Designing a minibinder against a Bacillus DUF3574 protein

The target was a DUF3574 domain-containing protein from Bacillus, possibly just one domain of it, with this sequence: MELLKGAVKLKEKIEIIVPGTTDAEKAADTSFYVDQALKILSEQFGGATAVKASGAYVSDQIGLIKEDVTKVYAFADKMTPESLAVVLDFADRMKSELSQECIGLEINGAFYLV

Its site consisted mostly of beta strands, with a few loop residues. The starting design was a 64-residue minibinder: GKGEPFHLMFVVSNDAPPADRELFDRNIDAIEDFLERKGKSIRELTPAEKEELRELVRRLREAR

Computed backbone of the complex, before any changes:
């Protein structure tokens, strides 16, 4: 890409889905976790963006849930195991504190339920 | 569960192009229509019916 010569290339993307619900599928103000996600991804990767979104989750235990969610994503030159571990720790805390069955995480186009 | 757990998540940004929103809606409608045709919640599906639903979901993920 000759037109991008001299640009900084950030080849990795990570995105975490902040739920908009708590226990028993009740809508909740989860802005605290959006703020935490922005802070964590910024600290690990140099910046982050939050976007409001619609989510749907289907499982054997819950059925189909539709909710307002927030996508928080960052780009990085390298996804290190240390940075990924920090994000996974955050996802686990959010899962526990919001009583979620899973947290959605996308890395380079691959989607994970953690 | 211990067998074949049924986990699926769809997400579409509020500012996404209309086509992306339409795809999101069609995928959710397809799952809801499946359950309506069976007259069952997901918990009530037989193993064979769960396999049918898994195949539907696989096709939805492949049809971009």
């Amino acid at each position: 890409m000759e037109l991008l010569k001299g640009a900084v290339k950030l080849k990795e993307k990570i995105e975490i889905i902040v739920p908009g619900t708590t226990d028993a599928e009740k809508a909740a103000d989860t802005s605290f976790y959006v703020d935490q996600a922005l802070k964590i991804l910024s600290e690990q990767f140099g910046g982050a963006t939050a976007v409001k979104a619609s989510g749907a989750y289907v499982s054997d235990q819950i059925g189909l849930i539709k909710e307002d969610v927030t996508k928080v994503y960052a780009f990085a030159d390298k996804m290190t195991p240390e940075s990924l571990a920090v994000v996974l720790d955050f996802a686990d805390r959010m899962k526990s504190e919001l009583s979620q069955e899973c947290i959605g995480l996308e890395i380079n186009g691959a989607f994970y339920l953690v | 569960g211990k067998g074949e757990p049924f986990h699926l998540m769809f997400v579409v940004s509020n500012d996404a192009p209309p086509a992306d929103r339409e795809l999101f809606d069609r995928n959710i409608d397809a799952i809801e229509d499946f359950l309506e045709r069976k007259g069952k919640s997901i918990r009530e599906l037989t193993p064979a019916e769960k396999e049918e639903l898994r195949e539907l979901v696989r096709r939805l993920r492949e049809a971009r």

The binder's strand paired with target K52 through V58, while its first helix and the following loop added side-chain contacts. Every structure and binding effect described here was computed, and none was measured. Each candidate carried one or more swaps in the reference, meaning the best binder so far.

1. F24->I changed a residue in the first helix whose ring lay against target S54, G55 and A56. Relative to the reference, the candidate was predicted to bind worse. It could not be placed reliably on the target, so its contacts were unknown. A broad ring may have covered these small residues better than a branched chain could.

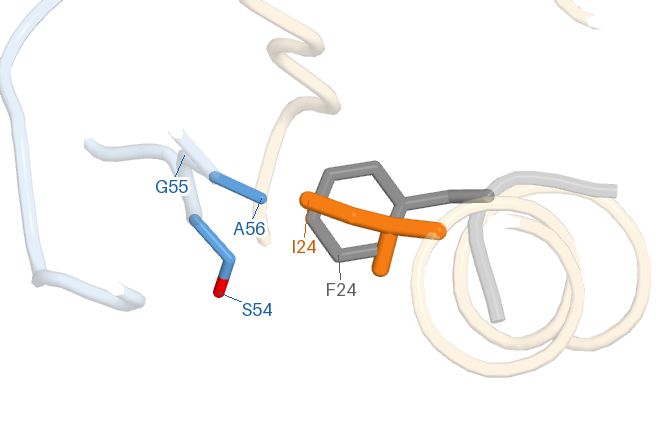
F24->I near target S54, G55 and A56, with the old side chain gray, the new one orange and target residues blue. In every panel, a dashed line is a polar contact in that particular model; the discussion ignores those that don't recur across predictions.

2. F6->L replaced a strand residue that touched target V58 and D60. The swap seemed to help modelled binding, and the candidate became the reference. Leucine kept both contacts and added a backbone hydrogen bond to D60, while binder L8 met V58 and binder K50 formed a salt bridge with D60. The smaller side chain perhaps let this region settle closer.

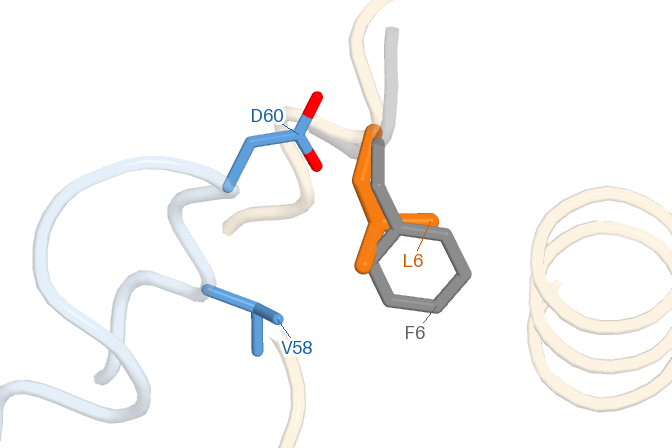
F6->L beside target V58 and D60.

3. H7->R altered a strand histidine that only grazed target Y57, V58, E101 and L113. The prediction was a gain in binding, and the swap was carried forward. Arginine rested against Y57 and formed a salt bridge with E101, probably because it had the reach and positive charge to engage that carboxylate. Binder L6 and K50 also extended their contacts with target D60.

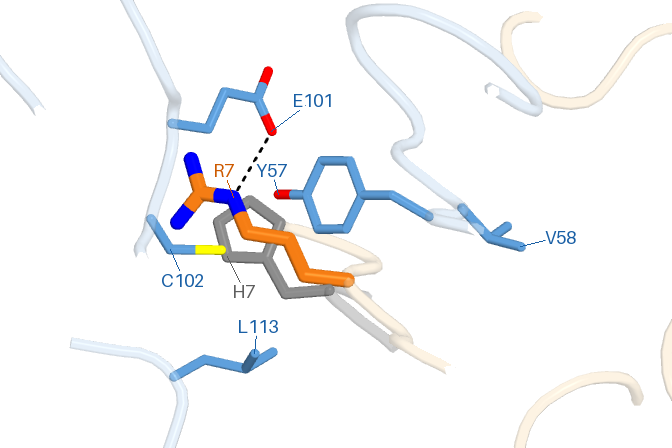
H7->R among target Y57, V58, E101 and L113.

4. N14->H changed a loop residue that paired with the backbone of target K52 and touched K52 and A53. It left the modelled binder about as sticky as before, so the reference stood. Histidine kept those contacts and added hydrogen bonds to target S54 and the A53 backbone. These may merely have replaced bonds to water.

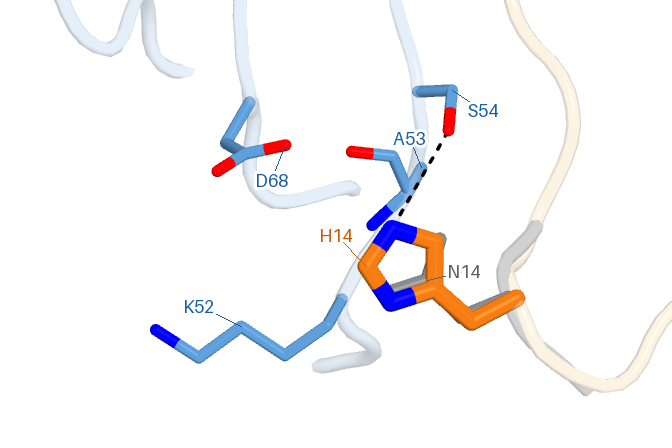
N14->H near target K52, A53 and S54.

5. F10->L/E32->W changed the strand and the first helix. F10 had touched target A56 and paired with its backbone, while E32 had touched target L64 and formed a salt bridge with K66. With both swaps in place, the binder was predicted to underperform the reference. Leucine kept only the backbone bond, tryptophan kept only the L64 contact, and binder R21 lost its hydrogen bond to target S54. Lost packing, lost polar contacts or both could have been responsible.

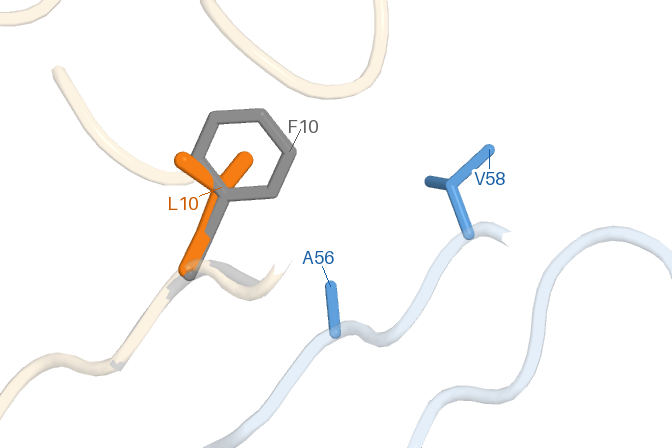
F10->L beside target A56 and V58.

6. L8->T/F10->Q replaced strand residues that touched and paired with target V58 and A56, respectively. Compared with the reference, weaker binding was expected. The backbone bonds survived and threonine still met V58, but glutamine no longer rested on A56, and binder K50 lost its salt bridge to target D60. Polar side chains probably suited this nonpolar patch poorly, though neither swap was tested alone.

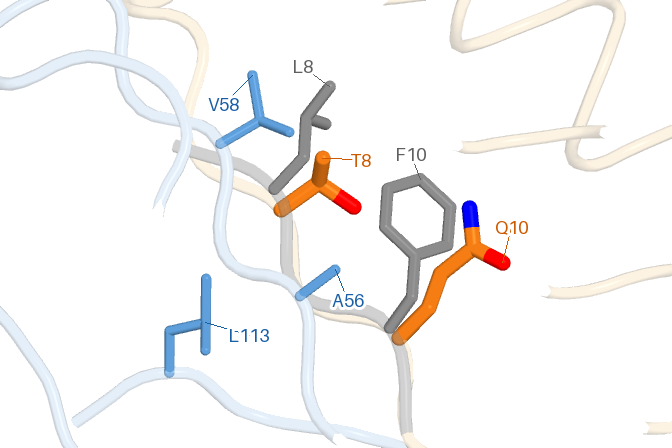
L8->T/F10->Q with target A56, V58 and L113.

7. L6->F/N14->Q restored phenylalanine where leucine had bonded to target D60, and lengthened the residue touching target K52 and A53. In the model, the pair appeared to hurt binding. Phenylalanine kept the D60 bonds and touched target V58, but glutamine lost A53, binder L8 lost V58, and binder I42 lost target L64. This fitted the earlier preference for leucine at position 6, although glutamine may have contributed.

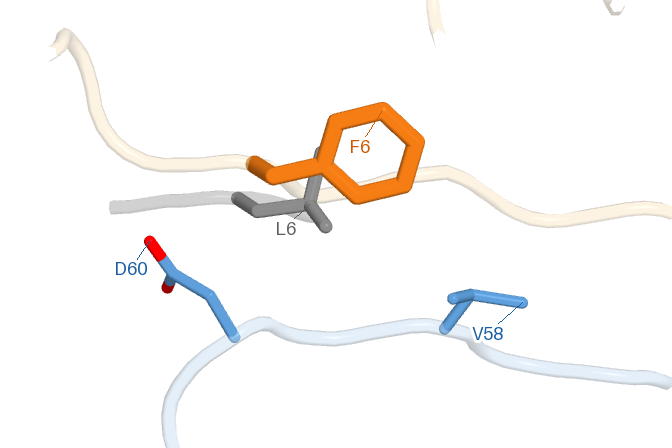
L6->F beside target V58 and D60.

8. V12->L enlarged a strand residue whose backbone paired with target S54. The computed result was a loss of binding strength. The backbone bond remained, but binder F24 lost contact with target G55 and A56. The longer side chain may have nudged that ring away from the target's strand.

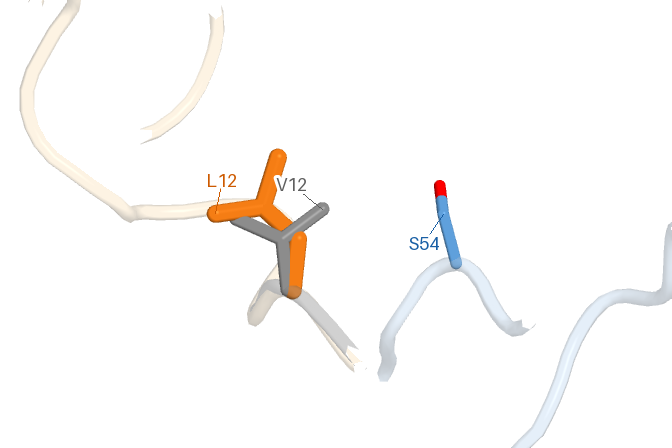
V12->L next to target S54.

9. I42->V/R43->I changed the loop between the binder's helices. I42 had touched target V58, D60, G63 and L64, while R43 had lain against target Q61 and hydrogen-bonded to its backbone. The pair made the modelled binder stickier and gave a new reference. Valine kept all but the L64 contact, and isoleucine touched target Q61 and I62 without the hydrogen bond. The smaller residues may have fitted more comfortably around the target's loop.

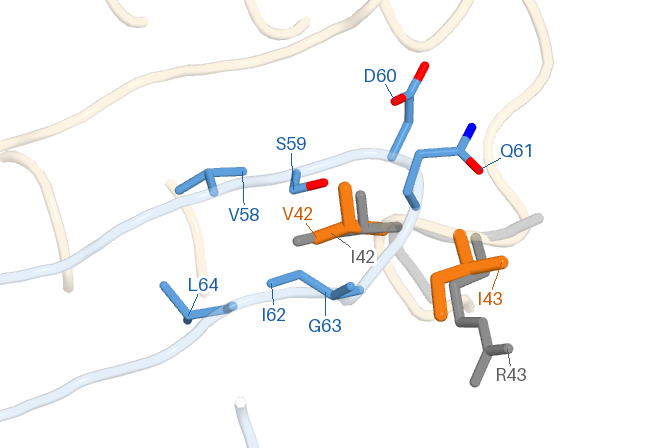
I42->V/R43->I along target V58 through L64.

10. I43->R put arginine back where isoleucine had touched target Q61 and I62. With it in place, the binder roughly matched the reference in predicted binding, and I43 was retained. Arginine touched the same residues. Since V42 was still present, this suggested that the previous gain had come mainly from I42->V.

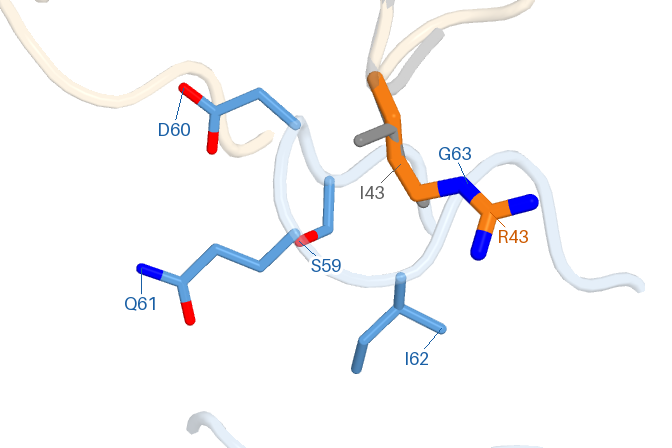
I43->R along target S59 through G63.

11. R7->L/I43->F replaced the arginine paired with target E101 and the isoleucine touching target Q61 and I62. Against the reference, the candidate was predicted to bind far worse. Leucine touched E101 without a salt bridge, and the bridge from binder E32 to target K66 also disappeared. Phenylalanine spread across target D60 through G63. Lost charge pairing was a plausible cause, but harm from the bulky ring could not be excluded.

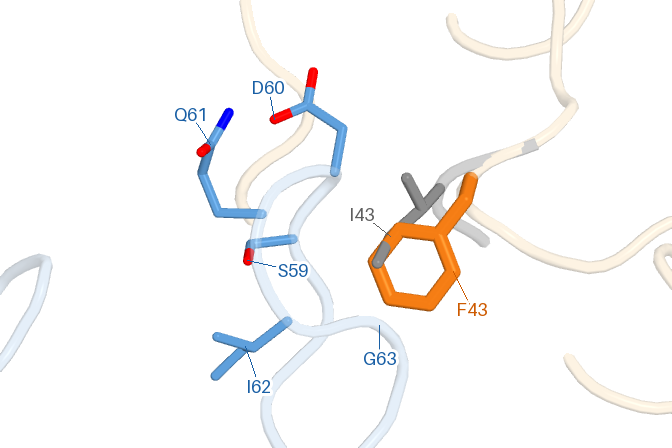
I43->F along target S59 through G63.

12. N14->H was tried on the updated reference, where asparagine still touched target K52 and A53. The swap seemed neutral for computed binding and was not kept. Histidine again added hydrogen bonds to target A53 and S54, suggesting that extra polar contacts here were worth little.

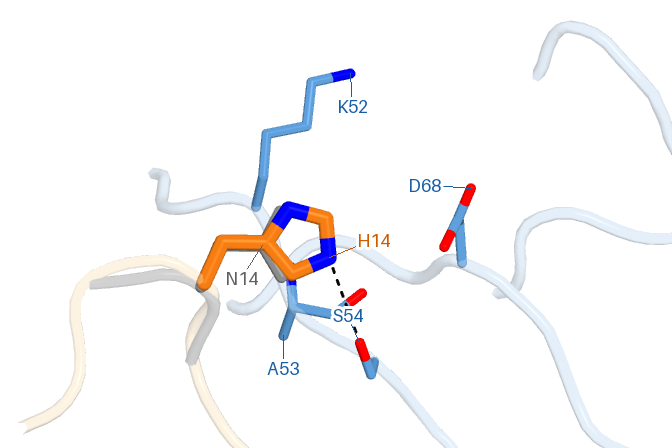
N14->H with target K52, A53, S54 and D68.

13. S13->I replaced a strand serine that hydrogen-bonded to target K71. The prediction for binding was a loss. Isoleucine leaned against target V51 and K71 without that bond, although binder N14 gained hydrogen bonds to target S54. A small hydroxyl group probably suited the charged lysine better than a hydrocarbon did.

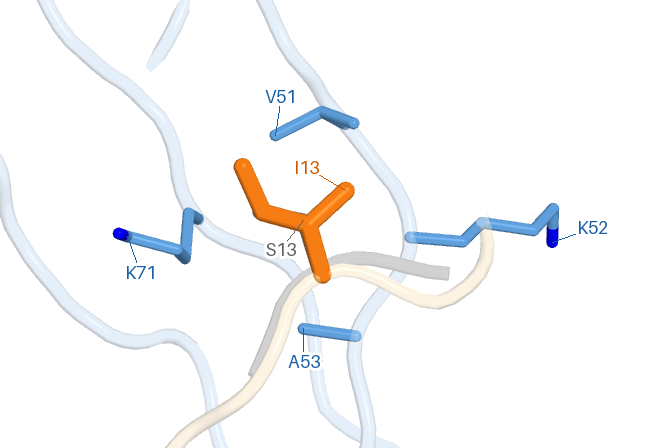
S13->I near target V51, K52, A53 and K71.

14. I31->V shortened a residue in the first helix that only brushed target V58. It made the modelled binder neither clearly more nor less sticky, and I31 stayed. Valine was just as marginal a contact, so this position probably contributed little directly.

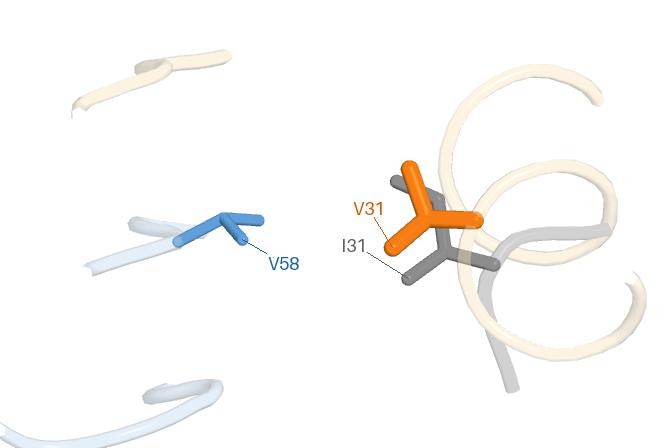
I31->V near target V58.

15. N14->H/I31->V combined swaps at the residue touching target K52 and A53 and the one skimming target V58. With both in place, the binder was expected to perform about like the reference, which stood. Histidine made its added bonds to target A53 and S54, and valine now sat against V58. These fuller contacts did not explain the unchanged result.

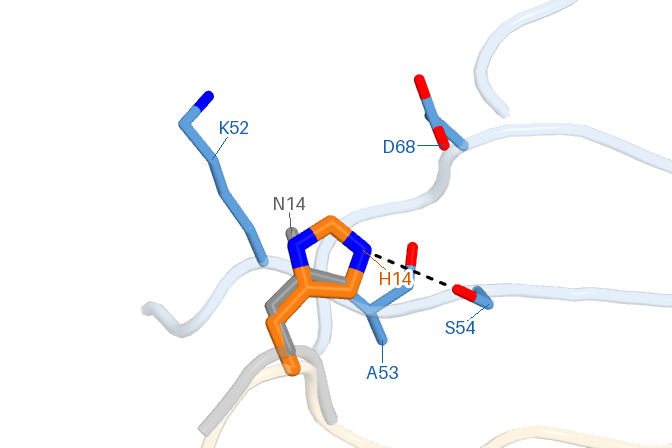
N14->H beside target K52, A53 and S54.

16. N14->D introduced a negative charge where asparagine met target K52 and A53. Relative to the reference, predicted binding was about the same, and N14 stayed. Aspartate kept the backbone bond and contact with K52 but lost A53. The backbone bond, shared by every residue tried here, perhaps mattered more than the side chain.

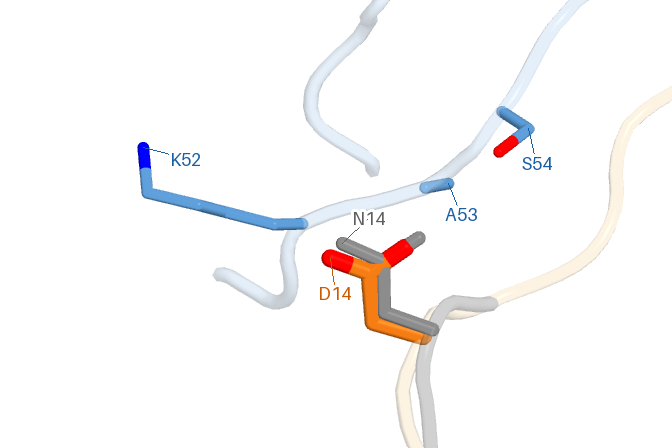
N14->D near target K52, A53 and S54.

17. V42->A trimmed the loop residue touching target V58, D60 and G63. The swap appeared to leave modelled binding about unchanged, and V42 was retained. Alanine touched only G63, but binder I31 now met V58 and binder I43 reached G63. These neighbors may have made up for the lost packing.

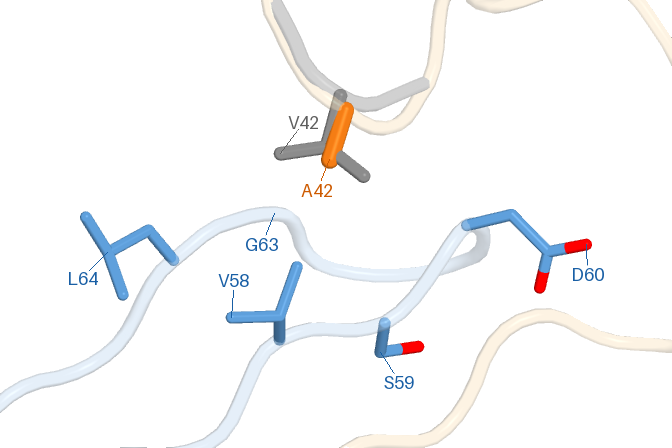
V42->A with target V58, D60, G63 and L64.

18. L8->I/M9->F changed adjacent strand residues. L8 had touched and paired with target V58, while M9 had lain among target Y57, G104, F111 and L113. The pair left the binder's computed stickiness much the same and was not adopted. Isoleucine preserved the V58 contacts, and phenylalanine traded G104 and L113 for target I17, G55 and A56. Binder F10 lost its packing against A56 and binder V11 lost I17, so gains and losses may have cancelled.

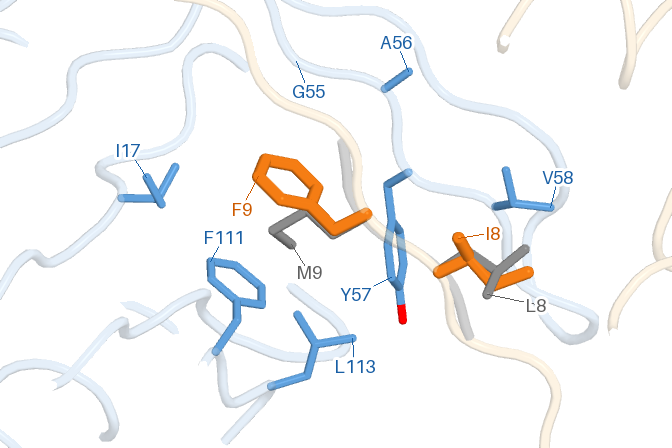
L8->I/M9->F among target I17, A56, Y57, V58 and F111.

The best design overall was candidate 9, which carried F6->L/H7->R/I42->V/R43->I. It was predicted to bind far better than the start, and its interface was modelled with confidence. Its sequence was: GKGEPLRLMFVVSNDAPPADRELFDRNIDAIEDFLERKGKSVIELTPAEKEELRELVRRLREAR

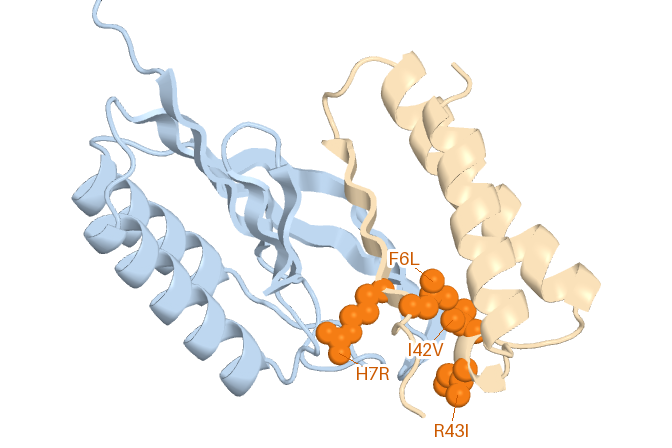
The final complex, with the target pale blue, the binder pale orange and side chains that differ from the start as orange spheres.

The predictions favored a binder strand paired with the backbone of target D60, V58, A56, S54 and K52 through binder positions 6, 8, 10, 12 and 14. Along it, they favored leucine over phenylalanine at 6, nonpolar residues at 8 through 11, and a compact valine at 12, with the helix's F24 ring covering target S54 through A56. Among polar residues, they favored a long, positive side chain at 7 for target E101 and a small hydrogen-bonding one at 13 for target K71. The best model also paired binder E32 with target K66 and binder K50 with target D60, though neither bridge was tested alone. In the binder's loop, valine or alanine suited 42, and isoleucine or arginine suited 43.

The single swaps that the predictions argued against were isoleucine at 24 or 13 and leucine at 12. Double swaps that removed the F10 ring or the R7 charge were also disfavored, the latter strongly. Extra contacts from binder positions 14 and 31 brought no predicted benefit.